Fitting an antibody to methionine-tRNA ligase

The antibody Fv studied here covers a patch of methionine-tRNA ligase where a loop with aromatic and polar side chains runs into an acidic stretch of helix and then a strand. Lysines and glutamates from elsewhere in the sequence complete the site.

Target sequence: MKNLIAFPDFAKIDLRVGEVLTAEKLEKSEKLLRLQVDFGEEIGQRQILAGISQFYNPEDLIGRQVIAIVNLEPRKIMGLESQGMLLAAGEEEAVLLMPDKKIKTGTLIR

Starting antibody: VH: QVQLVQSGAEVKKPGASVKVSCKAFGYDFTDAIIHWVRQAPGQGLEWVGWIIPKVGVTNYAQKFQGRVTMTRDTSISTAYMELSRLRSDDTAVYYCARAQYFRSAFDIWGQGTMVTVSS VL: DIQMTQSPSSVSASVGDRVTIACRASESVFKFFNWYQQRPGKAPQLLIYAATSLESGVPSRFSGSGSGTDFTLTINSLQPEDFATYYCQQSHGNPKTFGGGTKLEIK

Here is the predicted structure of the unmutated complex.
């Protein structure tokens, strides 16, 4: 178990419901999908690179809602900018977190 | 109760086009992918393509590229496949099938539409 | 395109027999792999998804195994209603591809 944190530490993390607009495999990677994800009017569209191609086909994600951190510092991966991170369970596999029911895109996770 | 119901059999001449419909019942049409698969008499299954009804995005097998068009009307929960410039080796039963997003398997199939191309 | 090599192309067996059908993918499809049954004159029906998961309503005598490139469908106590053609399918890549089918004939 990780060390205890205070609620203000958790409150720094901005988690949102996003909707996948596009998804594609990267030609030079067997693990990465390049996603364009809509997080609503406030946040807008984000590009996210996710190491989930062995567990999800691109078409299985298009139109689906996902949960992501949107205030993570952007990173460059294979020359592309990743502007957030999808939440997934598992260490050697990836199981995406999704809303149990359809909800407004951009909704805050609390 | 969940089912896909296809339009009836068609007889066409070479060079014509055919448009097969596939109406969904019992689930939210926009929550799954529609695939099209054909089967020539006495032959195996051949994938034609898919459409994502929510957004209208399609993917076609290369041999059909330029001859097939997949569309949908979400207001009546119906997918369509149109195949143009028909030839005799397009004679087959054409199936629509549903794949749910988190399962890449075709769990519900339409009854099939026989398309016969003969002069 | 990912090629699916299914064997045997046909098998003749008796009620109560154990039957095994094999399918090989030309590259890894991980667990994006399915089995379908098609009875004469009918649409295919899903038997096994994700290589090993039994579809709801499918008898427990059917089982699937494998991952990656080598997959097997087993029928442990063949019944008369199992007379059909069986197809493997990879759903990892586009185009989605099927094996050539295995026709199961009951003696």
């Amino acid at each position: 178990m990780k060390n205890l944190i205070a609620f203000p530490d958790f409150a720094k993390i901005d988690l949102r419901v996003g909707e996948v607009l596009t998804a594609e495999k990267l030609e030079k990677s067997e693990k990465l999908l390049r996603l364009q994800v809509d997080f609503g009017e406030e946040i807008g569209q984000r590009q996210i690179l996710a190491g989930i191609s062995q567990f999800y086909n691109p078409e299985d994600l298009i139109g689906r809602q996902v949960i992501a951190i949107v205030n993570l510092e952007p990173r460059k991966i294979m020359g592309l900018e990743s502007q957030g991170m999808l939440l997934a369970a598992g260490e050697e596999e990836a199981v995406l977190l999704m809303p149990d029911k359809k909800i407004k895109t951009g909704t805050l996770i609390r | 109760q969940v089912q896909l119901v296809q339009s009836g059999a068609e007889v066409k001449k070479p060079g014509a086009s055919v448009k097969v419909s596939c109406k969904a019942f019992g689930y939210d049409f926009t929550d799954a992918i529609i695939h099209w698969v054909r089967q020539a008499p006495g032959q195996g299954l051949e994938w034609v393509g898919w459409i994502i009804p929510k957004v209208g995005v399609t993917n076609y097998a290369q041999k059909f590229q330029g001859r097939v068009t997949m569309t949908r009307d979400t207001s009546i929960s119906t997918a369509y496949m149109e195949l143009s410039r028909l030839r005799s080796d397009d004679t087959a039963v054409y199936y629509c099938a549903r794949a749910q997003y988190f399962r890449s398997a075709f769990d519900i199939w339409g009854q099939g539409t026989m398309v016969t191309v003969s002069s | 395109d990912i090629q699916m090599t299914q064997s045997p192309s046909s098998v003749s067996a008796s009620v109560g027999d154990r039957v095994t059908i094999a399918c090989r993918a030309s590259e890894s499809v991980f667990k994006f792999f399915n089995w379908y049954q098609q009875r004469p004159g009918k649409a295919p029906q899903l038997l096994i998804y994700a290589a090993t998961s039994l579809e709801s309503g499918v008898p427990s005598r059917f089982s699937g195994s494998g991952s990656g490139t080598d997959f097997t469908l087993t029928i442990n106590s063949l019944q008369p209603e199992d007379f059909a053609t069986y197809y493997c399918q990879q759903s990892h890549g586009n185009p989605k591809t099927f094996g050539g089918g295995t026709k199961l004939e009951i003696k």

Structures and outcomes alike are computed, not measured, so the effects on binding may be mistaken. Antibody residues carry H: for heavy or L: for light and are numbered sequentially along each chain; target residues have no prefix. Each variant is compared with the parent, the best design so far.

What does H:D31N do in CDR-H1?

Prediction: It ranks about the same and is not kept. The aspartate forms a salt bridge with K102, whereas neutral asparagine only brushes R64. New contacts from H:F102 to M98 and from L:H92 to K25 may compensate, or the bridge may contribute little.

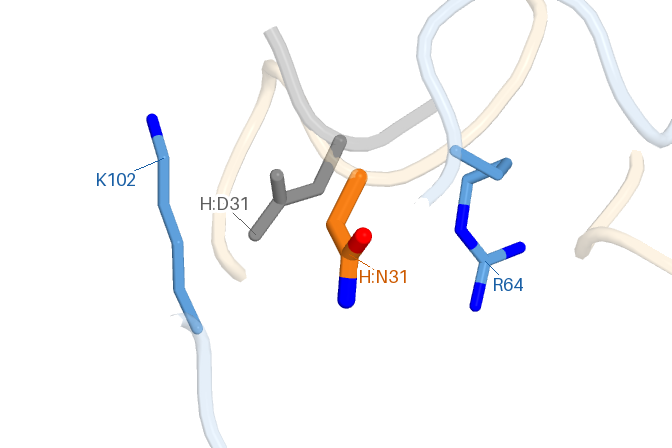
H:D31N near R64 and K102, with the old side chain gray, the new one orange and target residues blue. These views use one predicted model apiece and draw its polar contacts as dashes; the text counts only contacts that most of the models share.

How does L:F32T fare in CDR-L1?

Prediction: Predicted affinity holds roughly level, and the parent stays. Phenylalanine lies along Q54, F55, Y56 and N57, while the smaller threonine just reaches Q54. The heavy chain also loses salt bridges to K102 and E19 but gains contacts with D60 and I62, which may offset the losses.

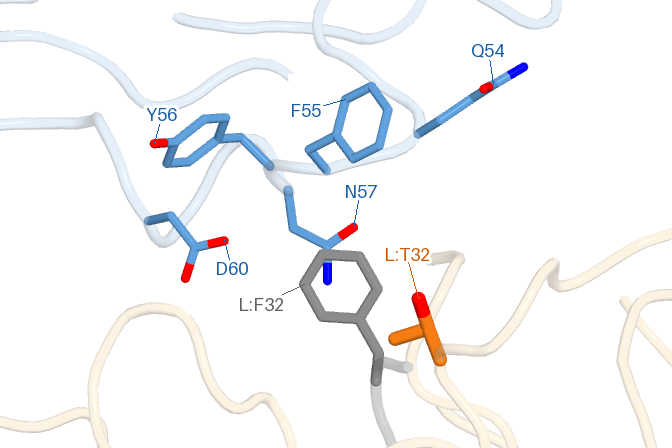
L:F32T beside target residues Q54, F55, Y56 and N57.

What follows from L:N94Q in CDR-L3?

Prediction: The ranking hardly moves, so asparagine remains. Both amides hydrogen-bond to E59, suggesting room for the extra methylene. Elsewhere, contacts with M98, E30 and K25 appear as the salt bridge from H:K54 to E19 disappears.

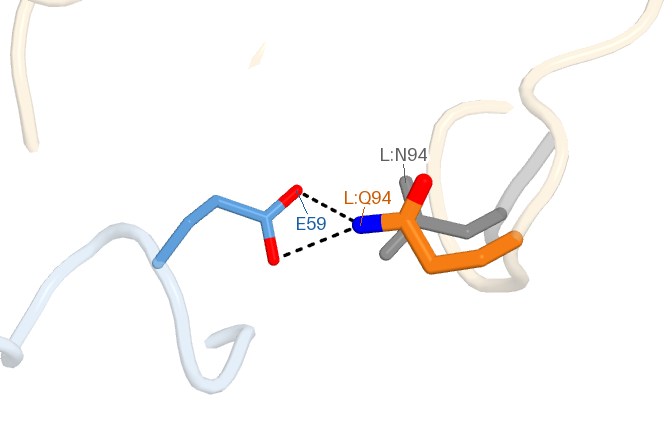
L:N94Q with target residue E59.

And L:H92L, in the same loop?

Prediction: This variant is predicted to bind more weakly and is dropped. Histidine makes only glancing contact with K25, S53 and N57. Leucine cannot hydrogen-bond through its side chain and may suit these polar neighbours poorly, but the variant has no reliable modelled structure to check.

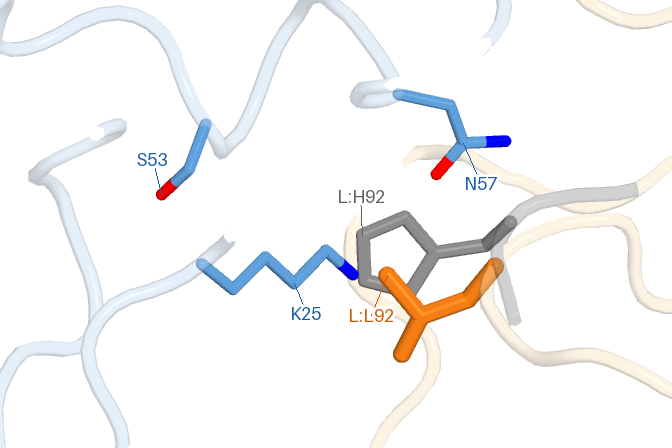
L:H92L among target residues K25, S53 and N57.

What is the effect of H:V55W in CDR-H2?

Prediction: It comes out about even, leaving the parent unchanged. Valine grazes I62, and the larger tryptophan rests against G63. Meanwhile H:K54 loses its hydrogen bond to the G63 backbone and its bridge to E19, so the added packing may merely replace polar contacts.

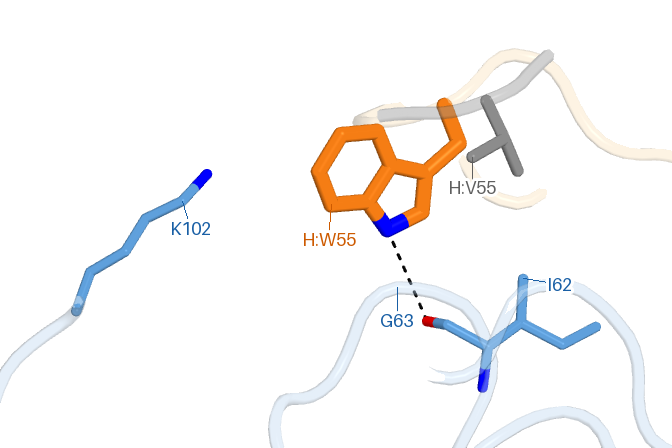
H:V55W with target residues I62, G63 and K102.

How does H:S104T compare in CDR-H3?

Prediction: It ranks worse, and serine stays. The serine hydrogen-bonds to N57 and D60. Threonine retains a hydroxyl, so its added methyl may crowd the site or disturb the loop, although the modelled complex is too uncertain to tell.

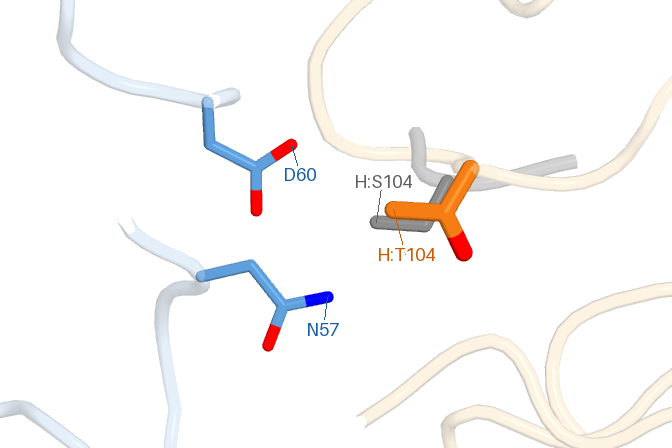
H:S104T beside target residues N57 and D60.

What happens with H:I52W in CDR-H2?

Prediction: Predicted affinity falls sharply, and the replacement is discarded. Isoleucine sits against E59 and I62, while the variant cannot be placed on the target with confidence. The indole ring is probably too large for that space.

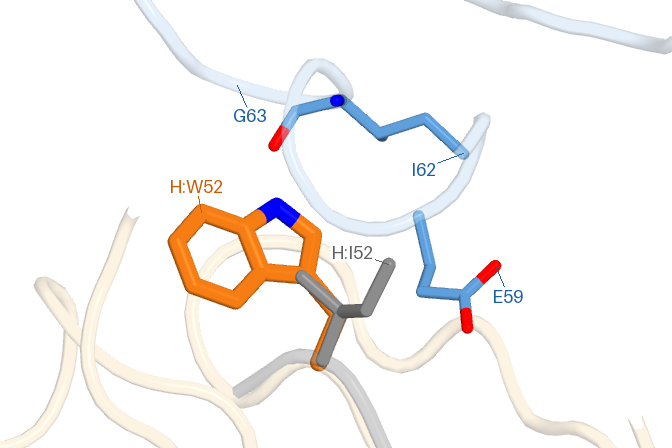
H:I52W laid onto the parent's pose, with E59, I62 and G63.

Where does H:Y101P in CDR-H3 rank?

Prediction: It comes out ahead and becomes the parent. Tyrosine leans on D60 and R64, whereas proline only skims R64. However, neighbouring H:F102 now packs against R64 and M98, and L:H92 gains a hydrogen bond to K25. Proline restricts the backbone and may favor a loop shape worth more than the lost ring contacts.

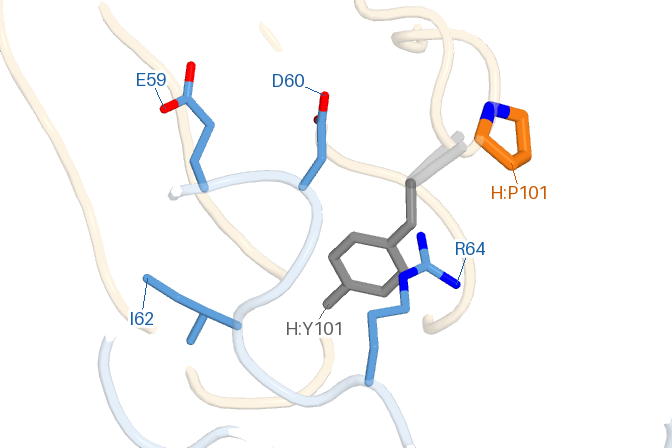
H:Y101P with target residues E59, D60, I62 and R64.

What does H:P101F then do?

Prediction: It is predicted to destabilize the complex, so proline is retained. Phenylalanine trades proline's faint contact with R64 for packing against D60 and R64, much like the original tyrosine. Both aromatics trail proline, suggesting that loop shape counts for more here than direct contact.

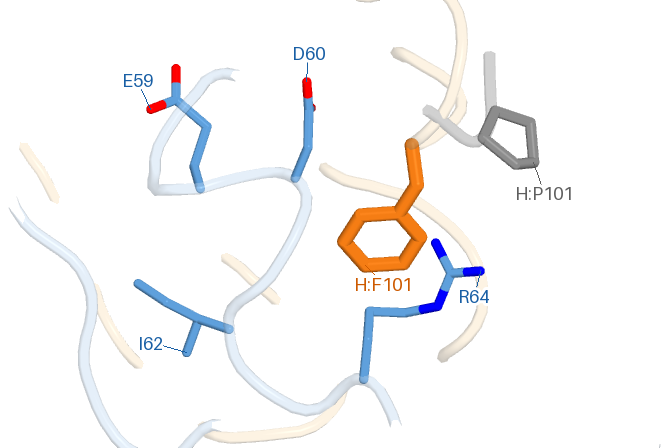
H:P101F with target residues E59, D60, I62 and R64.

How does H:I33R fare in CDR-H1?

Prediction: The variant ranks worse and is set aside. Isoleucine rests on E59. Arginine keeps that contact, hydrogen-bonds to the E59 backbone and forms a salt bridge with D60, so the contacts do not explain the result. Desolvating and immobilizing a long, charged side chain may cost more than those bonds return.

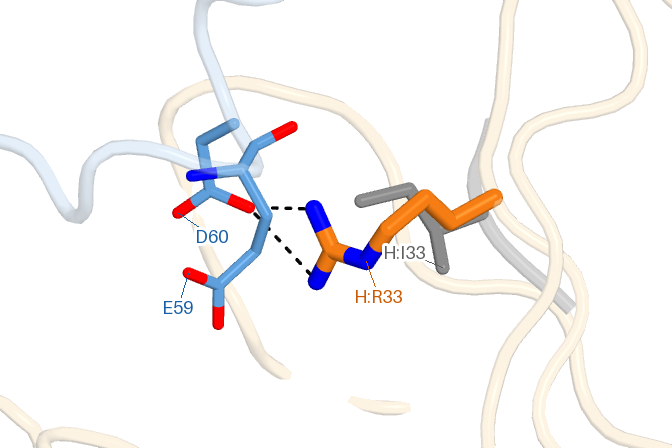
H:I33R beside target residues E59 and D60.

What about H:D31Y?

Prediction: Predicted affinity falls, and aspartate stays. In this parent the residue's backbone hydrogen-bonds to R64; tyrosine preserves that bond and adds packing against R64. However, H:K54 loses its hydrogen bond to the G63 backbone. Since asparagine is tolerated in the starting design, bulk is a likelier cause than lost charge.

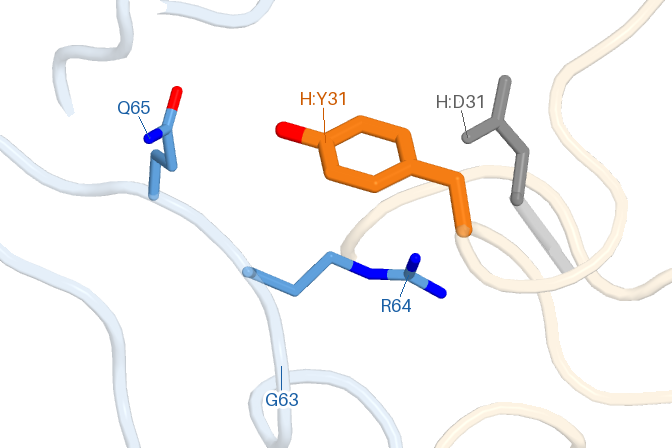
H:D31Y near target residues G63, R64 and Q65.

What results from H:I52Y?

Prediction: It comes out far behind and is not carried forward. The parent's isoleucine fits against E59 and I62, but no dependable arrangement emerges with tyrosine. As with tryptophan, a rigid ring seems unable to occupy the space of a compact, branched side chain.

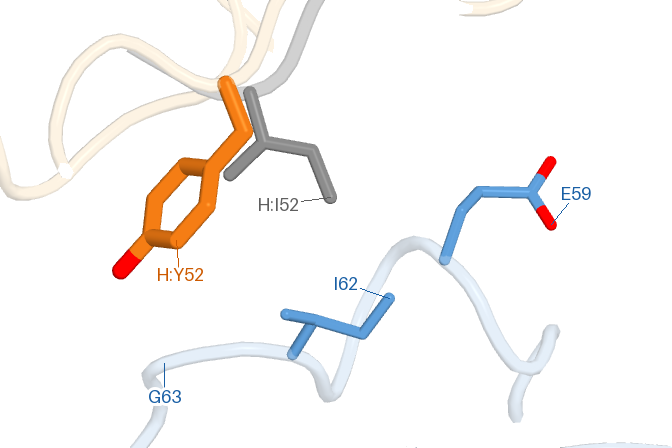
H:I52Y with target residues E59, I62 and G63.

How does H:Q100K in CDR-H3 compare?

Prediction: Predicted binding is essentially unchanged, and glutamine remains. Neither side chain keeps in contact with the target, which may be why a positive charge gains nothing despite the acidic helix. Contacts shift elsewhere, with gains at L61 and D60 and a loss at K25.

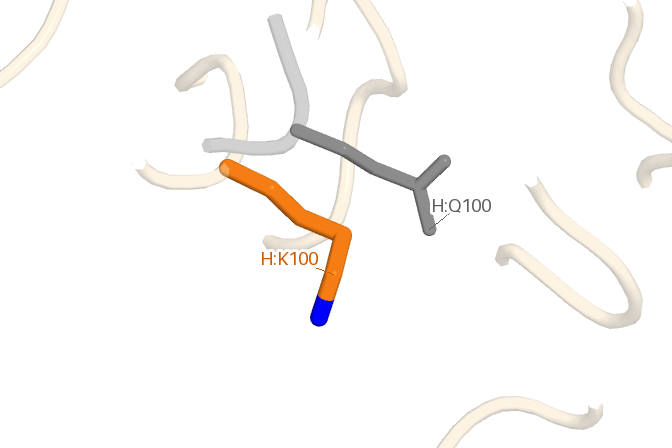
H:Q100K, with no target residue close enough to draw.

What does H:F102P do in the same loop?

Prediction: It is predicted to bind much more tightly and becomes the parent. Phenylalanine contacts Y56, R64 and M98; proline keeps only Y56. H:P101 now settles against D60, while H:S104 loses its hydrogen bonds to N57 and D60. The contacts alone do not account for so large a gain. Plausibly, consecutive prolines hold the loop in a shape that matches the target.

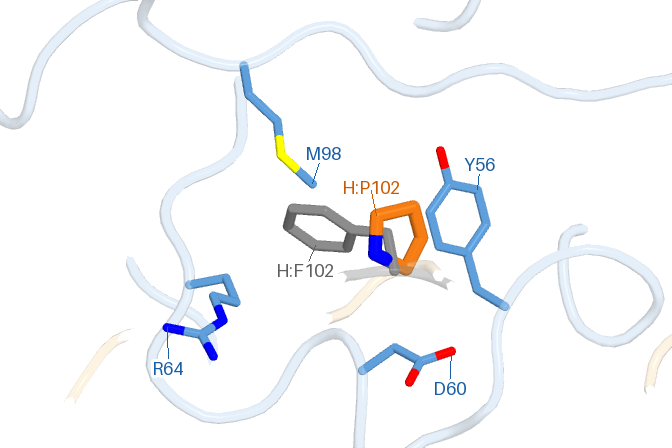
H:F102P among target residues Y56, D60, R64 and M98.

How does H:I52Y fare in this parent?

Prediction: It ranks far worse, and isoleucine is kept. The parent still has its contacts with E59 and I62, and the variant again yields no trustworthy placement. The changed CDR-H3 apparently does not make room for a ring here.

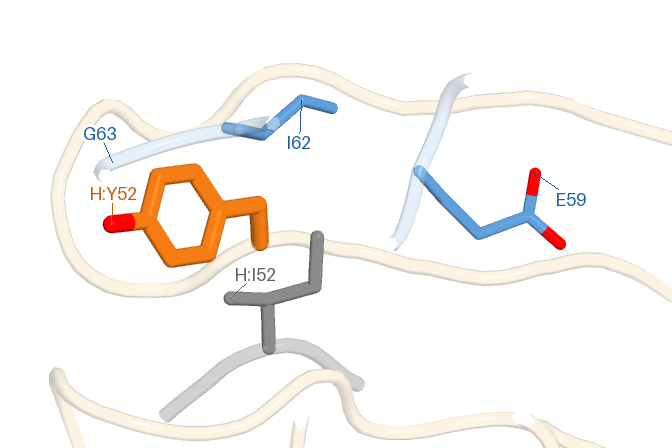
H:I52Y in the double-proline design, with E59, I62 and G63.

What is the effect of L:F32L?

Prediction: It is predicted to bind much more weakly and is rejected. Phenylalanine covers Q54 through N57, whereas leucine makes only slight contact with S53, Q54, F55 and N57. L:H92 also loses its hydrogen bond to N57. A flat ring may suit this loop, yet threonine ranks level in the starting design. Either leucine's shape fits especially badly, or the stiffer parent is less able to compensate; these variants cannot separate the two.

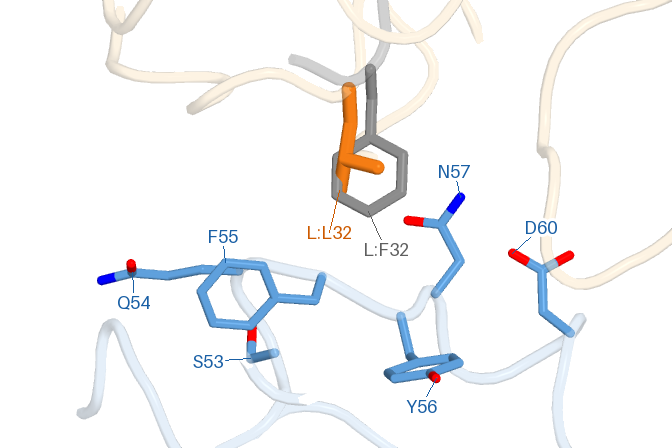
L:F32L beside target residues S53 through N57 and D60.

The best design overall is H:Y101P + H:F102P, which ranks far better than the start and has a confidently predicted interface.

Final antibody: VH: QVQLVQSGAEVKKPGASVKVSCKAFGYDFTDAIIHWVRQAPGQGLEWVGWIIPKVGVTNYAQKFQGRVTMTRDTSISTAYMELSRLRSDDTAVYYCARAQPPRSAFDIWGQGTMVTVSS VL: DIQMTQSPSSVSASVGDRVTIACRASESVFKFFNWYQQRPGKAPQLLIYAATSLESGVPSRFSGSGSGTDFTLTINSLQPEDFATYYCQQSHGNPKTFGGGTKLEIK

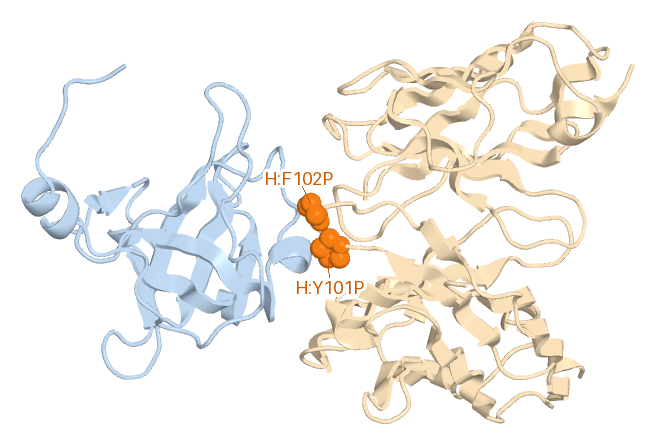
The final complex, with the target pale blue, the binder pale orange and the side chains of H:Y101P + H:F102P as orange spheres.

The predictions favor a binder that surrounds E59 with nonpolar side chains at H:I33, H:W50 and H:I52 and meets its charge with L:K96. Along the adjoining target loop, the rings of L:F30 and L:F32 supply packing, while the L:S91 backbone and polar L:H92 hydrogen-bond to N57, with L:H92 also reaching K25. On the strand, H:K54 bonds to the G63 backbone, and the backbones of H:T30 and H:D31 engage R64. In CDR-H3, the predictions prefer H:P101 and H:P102, lying against D60 and Y56, to the aromatics tried there.

They disfavor large rings in place of H:I52, tyrosine at H:D31, arginine at H:I33, threonine at H:S104, and leucine at L:F32 or L:H92. On this surface, a fitting shape appears to matter more than added contacts.